# Shaping a minibinder against the acetyltransferase RimI

The target is RimI from Actinomycetes, an enzyme annotated as the acetylase of ribosomal protein S18. The binding site consists mostly of loops, with aromatic side chains, exposed backbone and several acidic residues.

Target sequence: MTIRPRTPADVPALAAILARDHEATGYPYVLPDDPAAWIATPSDLVAFVAADAADEAYDGRPSGHVSVGAAATTDHGAGTVLQDAWSTAHGRPVEDCAVVGRLFVAADRQRRGLGERLLDTAVGWMRDRDLAPCLDVLPIGPAASVVSWYEARGWVVAGEASPVWRRPGWPPLLALVLEAE

Starting binder, 74 residues: MSDEELFDELFEDFKNQVIENSAHYPLDDKEQVILLGFDQLPNFKRRYSKKGVSPEKVIEVFLKVLEKYLKEKF

Predicted starting complex, target first:
Amino acid sequence: MTIRPRTPADVPALAAILARDHEATGYPYVLPDDPAAWIATPSDLVAFVAADAADEAYDGRPSGHVSVGAAATTDHGAGTVLQDAWSTAHGRPVEDCAVVGRLFVAADRQRRGLGERLLDTAVGWMRDRDLAPCLDVLPIGPAASVVSWYEARGWVVAGEASPVWRRPGWPPLLALVLEAE
Amino acid sequence: MSDEELFDELFEDFKNQVIENSAHYPLDDKEQVILLGFDQLPNFKRRYSKKGVSPEKVIEVFLKVLEKYLKEKF
């Protein structure tokens, strides 16, 4: 299994994974009407995929994805609230922070450490560039345990946001940070 | 920065935010795109103040951006 930079040729297979798995995983919160455009968002700094030439069922196609975006352009429906929480927790200007996003693994390839390897690759890329690692998560439905998964890997909750798309009864959107080494 | 330059940058920024937020909103709905637009304003005001653009100018130009986006999309 290899983690490598995403290429345009990877995007159709990744979009198919999102569409196929959405009901079972609850990810993303809304299935975009154009999953390929959402995966290949032009504002991303970098993206990585997990692929395994030995995985005959996937025939070398990617089975996992992660992206890195600039914190300064990431609001996710919460105005400046996530940016402020991230910047305050790191003690860094928001321009020095970066956000892990679109972290997903095909449902039939989960529980094999691919998510952790993708996350570590994204964080490594950020740290090589002196960018402070950030992310956000809405802990609802199948994602209810995701905060614990990040916490087990050294992430801490830095704040809460109430994005404009938050429905009554939903928990807050959580801003998470990973402290410097 | 000229109004034309600001318009072009804000339009590109907003299109990217629509793509980013398509996993949070059903953004094939005109009212949801308008809601997203108003959510973006604090971020745009902060970002463009660093480029010397007044918040009033950002709001003025962004409303034109939103109008154009809605007409093209819907």
């Amino acid at each position: 299994m290899t983690i490598r930079p995403r290429t345009p040729a990877d995007v159709p297979a990744l979009a198919a994974i999102l569409a196929r798995d959405h009901e079972a995983t609850g990810y993303p919160y809304v299935l975009p009407d154009d999953p390929a455009a959402w995966i290949a968002t032009p504002s991303d700094l970098v993206a990585f995929v997990a692929a395994d030439a030995a995985d005959e069922a996937y025939d070398g196609r990617p089975s996992g994805h992660v992206s890195v975006g600039a914190a300064a352009t990431t609001d996710h429906g919460a105005g400046t609230v996530l940016q402020d929480a991230w910047s305050t927790a790191h003690g860094r200007p928001v321009e020095d922070c970066a956000v892990v996003g679109r972290l997903f693994v095909a449902a039939d390839r989960q529980r094999r450490g691919l998510g952790e390897r993708l996350l570590d690759t994204a964080v490594g890329w950020m740290r090589d560039r002196d960018l402070a690692p950030c992310l956000d998560v809405l802990p609802i439905g199948p994602a209810a345990s995701v905060v614990s998964w990040y916490e087990a890997r050294g992430w801490v909750v830095a704040g809460e946001a109430s994005p404009v798309w938050r429905r009554p009864g939903w928990p807050p959107l959580l801003a998470l940070v990973l402290e410097a080494e | 920065m000229s109004d034309e330059e600001l318009f072009d940058e804000l339009f590109e920024d907003f299109k990217n935010q629509v793509i980013e937020n398509s996993a949070h909103y059903p953004l094939d709905d005109k009212e949801q795109v308008i809601l997203l637009g108003f959510d973006q304003l604090p971020n745009f005001k902060r970002r463009y103040s660093k480029k010397g653009v007044s918040p009033e100018k950002v709001i003025e130009v962004f409303l034109k951006v939103l109008e154009k986006y809605l007409k093209e999309k819907f």

The binder meets this site with its first two helices and the loop between them. All structures here are models, and every effect on binding is predicted by scoring them, not measured. Each step mutates the working design, the best so far, and is compared with it. Mutations always refer to the binder.

## 1. What does E20R + A23L + N43E do?

In helix 1, E20 rests on target T41 and hydrogen-bonds through its backbone to W38. Loop residue A23 lies against target P28 and W38, while N43 in helix 2 bonds to target G79 and Q83.

Predicted binding is far weaker, and the design is dropped. No reliable binding arrangement emerges, so the loss cannot be traced to one mutation.

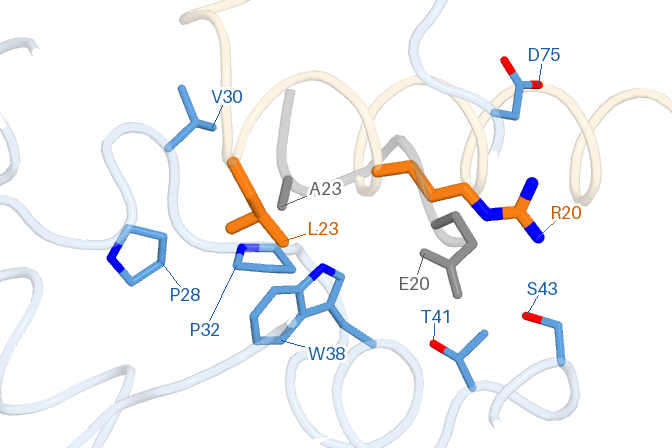
A23L and E20R near target P28, W38 and T41, with old side chains gray, new ones orange and target residues blue. These views use one predicted model apiece and draw its polar contacts as dashes; the text follows the consensus of the predictions, so the two can differ.

## 2. How does Q17N + D39E + R47G fare?

Binder Q17 and R47 both touch target T73. D39, in helix 2, contacts target G77, G79 and V164, close to the like charge of D75.

Predicted affinity is much lower, so the starting design stays. The binder's placement is again uncertain. Shortening both partners of T73 while keeping an acid near D75 could explain the loss.

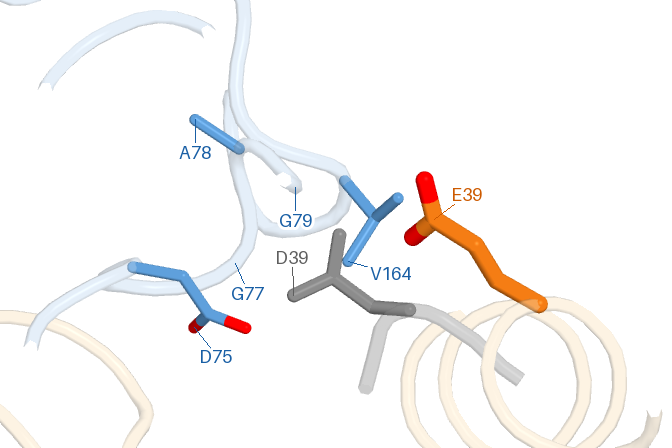
D39E with target D75, G77, G79 and V164.

## 3. What happens with P42E?

P42, in the binder's second helix, only grazes target T80.

The modelled interface improves, and this becomes the working design. E42 is just as peripheral, so contacts do not explain the gain. Removing a proline may steady the helix.

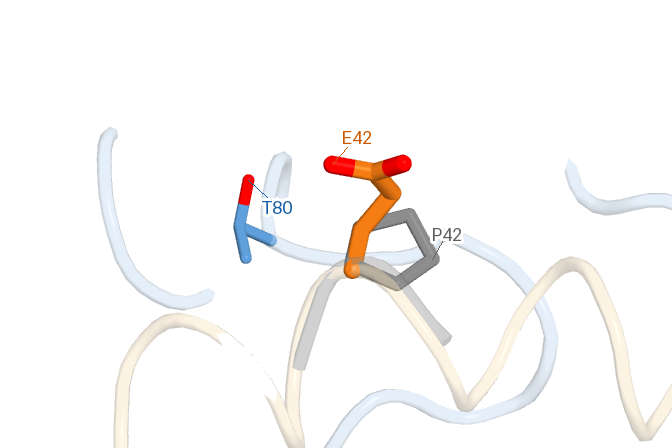
P42E beside target T80.

## 4. What comes of A23G + H24Y?

In the binder's loop, A23 sits against target P28, P32 and W38 and pairs its backbone with V30. H24 touches target H76 and hydrogen-bonds to W165.

The pair is predicted to bind far more weakly and is set aside. G23 adds a backbone bond to target Y29 but gives up alanine's packing. Y24 reaches target L138 and D136 but loses the bond to W165, and binder Y25 leaves target V164. The cost may lie in how these neighbouring loop residues fit together.

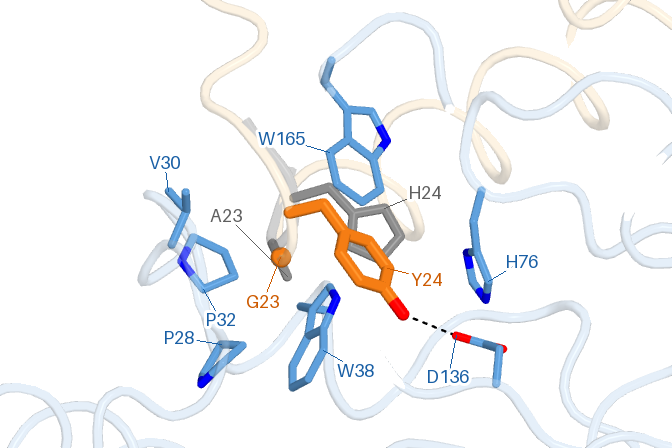
H24Y and A23G among target P28, W38, H76, D136 and W165.

## 5. Where does N16D + E20K + D39S lead?

Binder N16 brushes target P42, E20 contacts target W38 and T41, and D39 sits near the acidic target D75.

Predicted affinity is higher, and all three mutations are kept. D16 hydrogen-bonds to target S43, while K20 retains the old contacts and adds bonds to S43 and T73. S39 still touches target G77, without the charge repulsion. Both the added bonds and the relieved repulsion plausibly help.

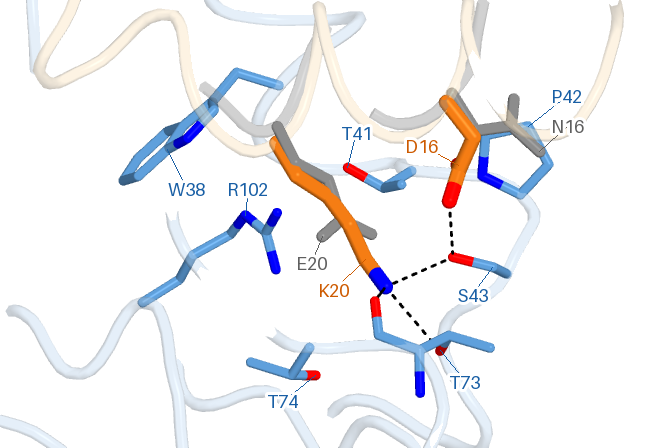
E20K and N16D near target W38, T41, S43 and T73.

## 6. What is the effect of A23Y + R47A?

Besides its packing, binder A23 makes a backbone bond to target V30. R47, in helix 2, leans on target T73.

The modelled interface deteriorates sharply, and neither mutation is kept. Y23 still touches target P28, P32 and W38, but the backbone bond disappears, perhaps because the ring pushes the loop away. A47 has no lasting contact, which may add to the loss.

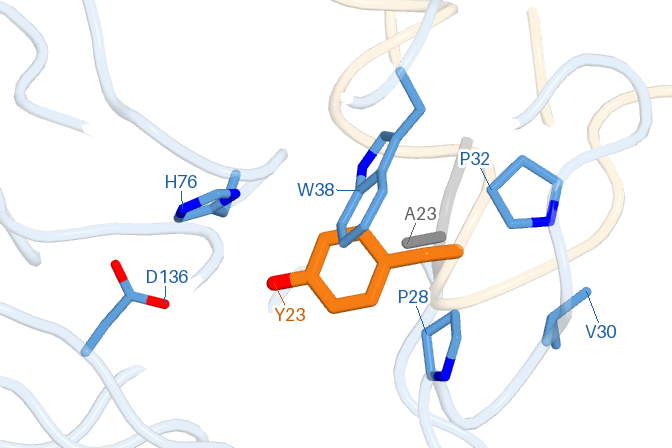
A23Y with target P28, V30, P32 and W38.

## 7. How does L35K + Q40A turn out?

In helix 2, L35 rests on target V164 and Q40 hydrogen-bonds to target D75.

This variant is predicted to bind more tightly and becomes the working design. K35 keeps the V164 contact, as lysine's long hydrocarbon stem allows. A40 hardly reaches D75, and binder Q17 switches to that residue from target T73, while binder I19 leaves target W38. Alanine may make room for Q17, though neither mutation is tested alone.

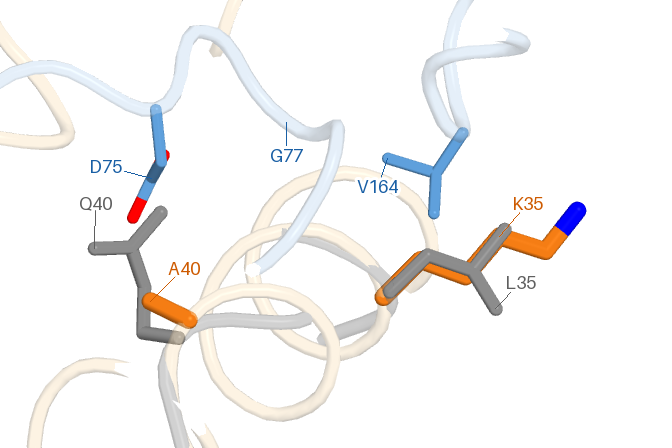
Q40A and L35K near target D75, G77 and V164.

## 8. What follows from N21H + K35L?

N21, in helix 1, touches target H76 and hydrogen-bonds to W165. Binder K35 lies on target V164.

Predicted binding is weaker, so the working design stands. H21 trades the W165 bond for bonds to the backbone of target H76 and G77, and binder K20 loses its backbone partner at target T73. L35 still touches V164. The histidine ring may fit less well, or the lysine may be missed.

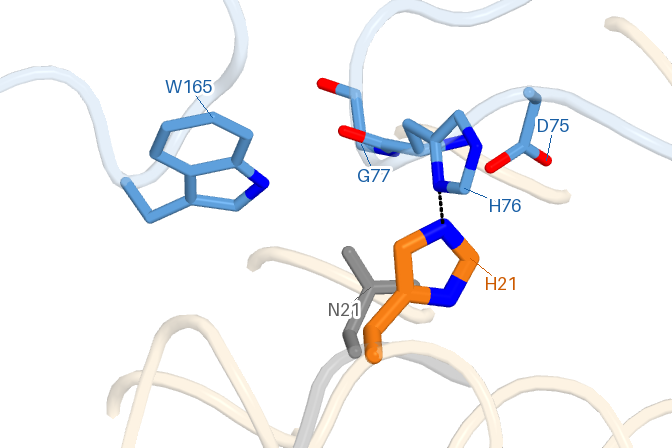
N21H beside target H76, G77 and W165.

## 9. What does K20S + K35P + R46E change?

Binder K20 contacts target W38, T41, S43 and T73, and K35 touches target V164. In helix 2, R46 rests on target T80 and forms a salt bridge with D84.

Predicted affinity is far lower, and the set is discarded. S20 retains only its backbone bond to W38, and binder D16 loses S43. P35 scarcely meets V164, though binder L36 now does. E46 cannot pair with the acidic D84. Losses in both helices probably add up.

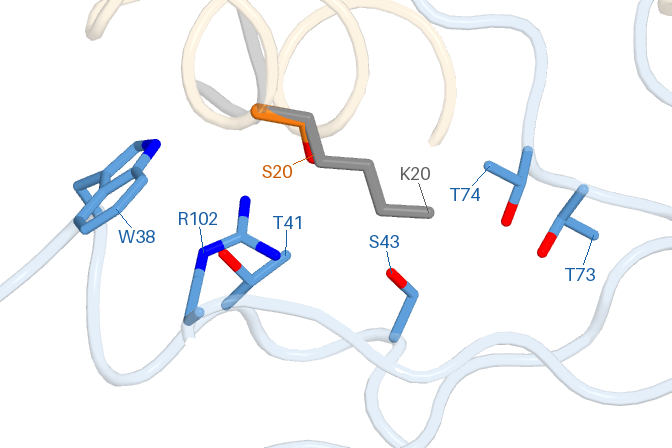
K20S with target W38, T41, S43 and T73.

## 10. How does the design respond to H24Y + Y25V + L27V?

All three sit in the binder's loop. H24 and Y25 touch target W165, with H24 also hydrogen-bonding to it, while L27 has no regular partner.

The modelled interface improves, and the trio carries forward. Y24 nestles among target Y29, H76, L138 and W165, a largely aromatic patch suited to its ring. V25 stays on W165, V27 skims target D33, and binder S22 gains target P32. Given step 4, tyrosine seems to depend on context, perhaps needing a smaller neighbour at 25.

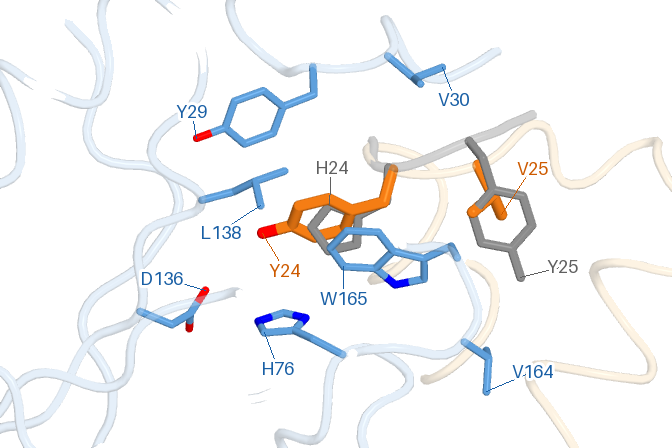
H24Y and Y25V among target Y29, H76, L138 and W165.

## 11. What results from A23G + Q32N?

Binder A23 packs against target P28 and W38 and bonds to the V30 backbone. Q32, in helix 2, makes no consistent contact.

Predicted affinity is about the same, and the working design stays. G23 loses the packing but bonds to both target Y29 and V30, and binder Y24 gains a bond to target D136. N32 remains out of contact. Gains and losses appear to cancel.

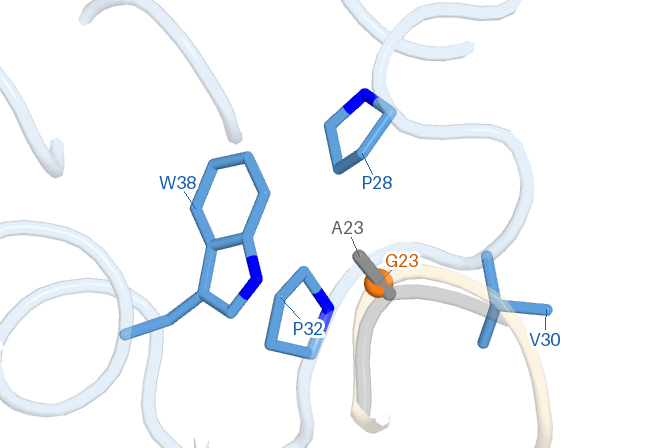
A23G near target P28, V30 and W38.

## 12. What does A23G do alone?

The mutation removes the binder methyl group that touches target P28 and W38.

Predicted binding is essentially unchanged, so alanine remains. The bonds to target Y29 and D136 recur, binder P26 meets target V30, and binder Q17 loses target D75. Glycine is tolerated beside Y24 here, which suggests that the loss in step 4 depended on the rest of that design.

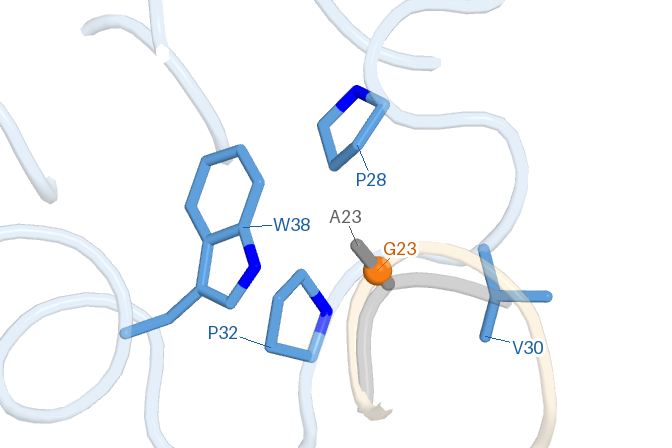
A23G with target P28, V30, P32 and W38.

## 13. How does D16Q + K20R + R46Y compare?

Binder D16 and K20 both hydrogen-bond to target S43, and K20 also contacts W38, T41 and T73. Binder R46 pairs with target D84.

The variant is predicted to bind more weakly and is not kept. Q16 rests on target P42. R20 leaves T41 and S43 for H76, approaching the positive charge of target R102. Y46 swaps the salt bridge for target V94 and E95. New contacts from binder Q17, I19 and N21 apparently do not offset the lost bonds and likely repulsion.

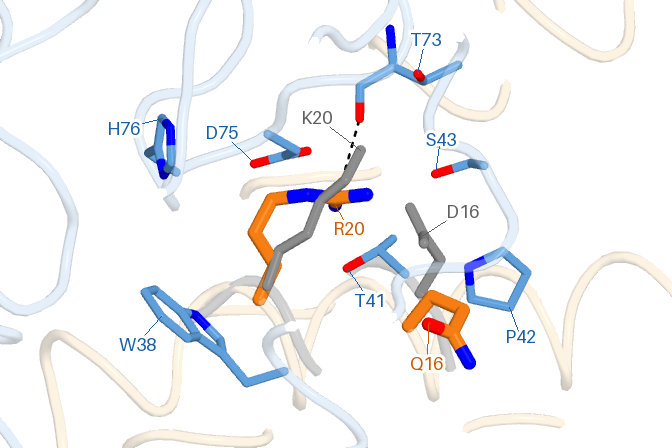
K20R and D16Q near target T41, P42, S43, T73 and H76.

## 14. What happens with K20N + S22F + S39L?

Binder K20 bonds to target W38, S43 and T73, and S22 touches target P32. S39 fits against target G77 and V164, with a backbone bond to G79.

The modelled interface deteriorates greatly, so the working design holds. The binder shifts, and N20 loses lysine's bonds. F22 reaches target W38, but L39 loses V164 and the G79 bond. Binder Q17 and N21 also part from target D75, H76 and W165. Added bulk and a shorter residue 20 may together unseat the binder.

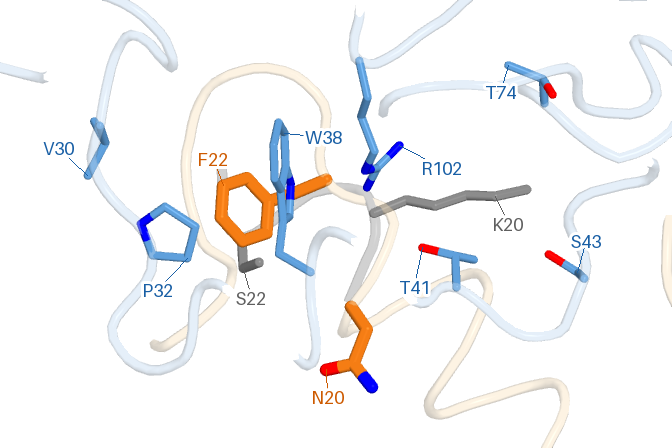
K20N and S22F near target P32, W38, T41 and S43.

## 15. What comes of A23G + G37A + S49G?

Binder A23 touches target P28, V30 and W38. G37 and S49, in helix 2, have no stable target partners.

Predicted affinity stays roughly level, and nothing is adopted. G23 again trades packing for a backbone bond to target Y29, with binder Y24 bonding to target D136. The other two positions remain out of contact, which probably limits their influence.

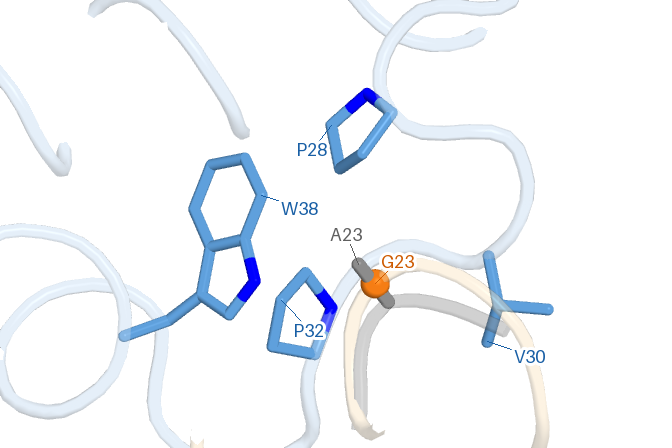
A23G among target P28, V30 and W38.

## 16. Where does A23G + K45I + I59T lead?

Binder A23 lies on target P28 and W38, whereas K45 in helix 2 and I59 in helix 3 make no sustained contact.

The modelled interface is comparable, and the working design is retained. The same glycine trade appears, and binder E42 settles on target T80. I45 and T59 stay clear of the interface, consistent with the small effect.

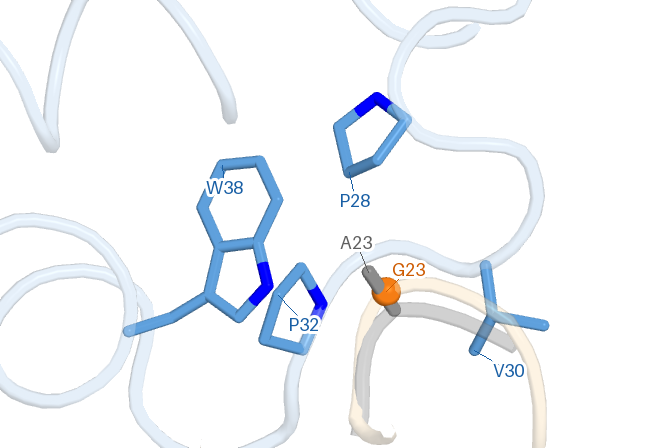
A23G beside target P28, V30, P32 and W38.

## Which design is best overall?

The best is the design from step 10, carrying N16D + E20K + H24Y + Y25V + L27V + L35K + D39S + Q40A + P42E. Its interface is modelled with confidence, and its predicted binding is far stronger than that of the starting design.

Final sequence: MSDEELFDELFEDFKDQVIKNSAYVPVDDKEQVIKLGFSALENFKRRYSKKGVSPEKVIEVFLKVLEKYLKEKF

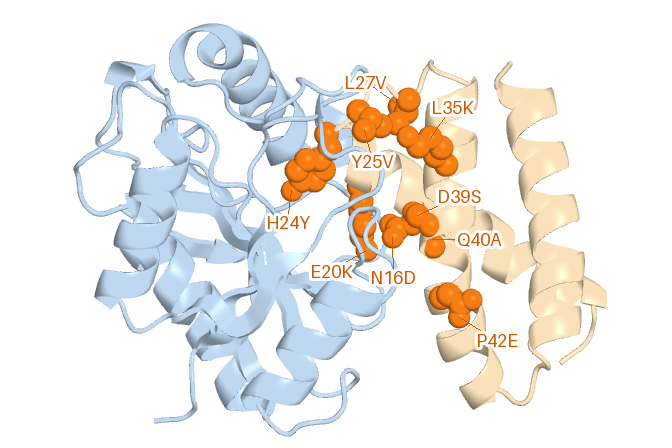
The final complex, with the target pale blue, the binder pale orange and side chains that differ from the start as orange spheres.

## What does this target want from a binder?

Most mutations come in groups, so these preferences are largely inferred. In helix 1, the predictions favor lysine at 20, reaching target S43 and T73. They also favor hydrogen-bonding side chains around it: D16 for target S43, Q17 for D75 and N21 for W165.

In the loop, they favor alanine or glycine at 23, which preserves the backbone bond to target V30. Tyrosine at 24 suits the patch around target H76 and W165 when accompanied by V25 and V27.

In helix 2, they favor lysine at 35 against target V164, small neutral residues at 39 and 40, and glutamate over proline at 42. The best design also keeps binder N43 bonded to target D75, R47 on T73, and R46 and K50 paired with the acidic D84 and E95.

The predictions argue against bulk at 23 or 39, acids facing target D75 or D84, and shorter side chains or arginine at 20.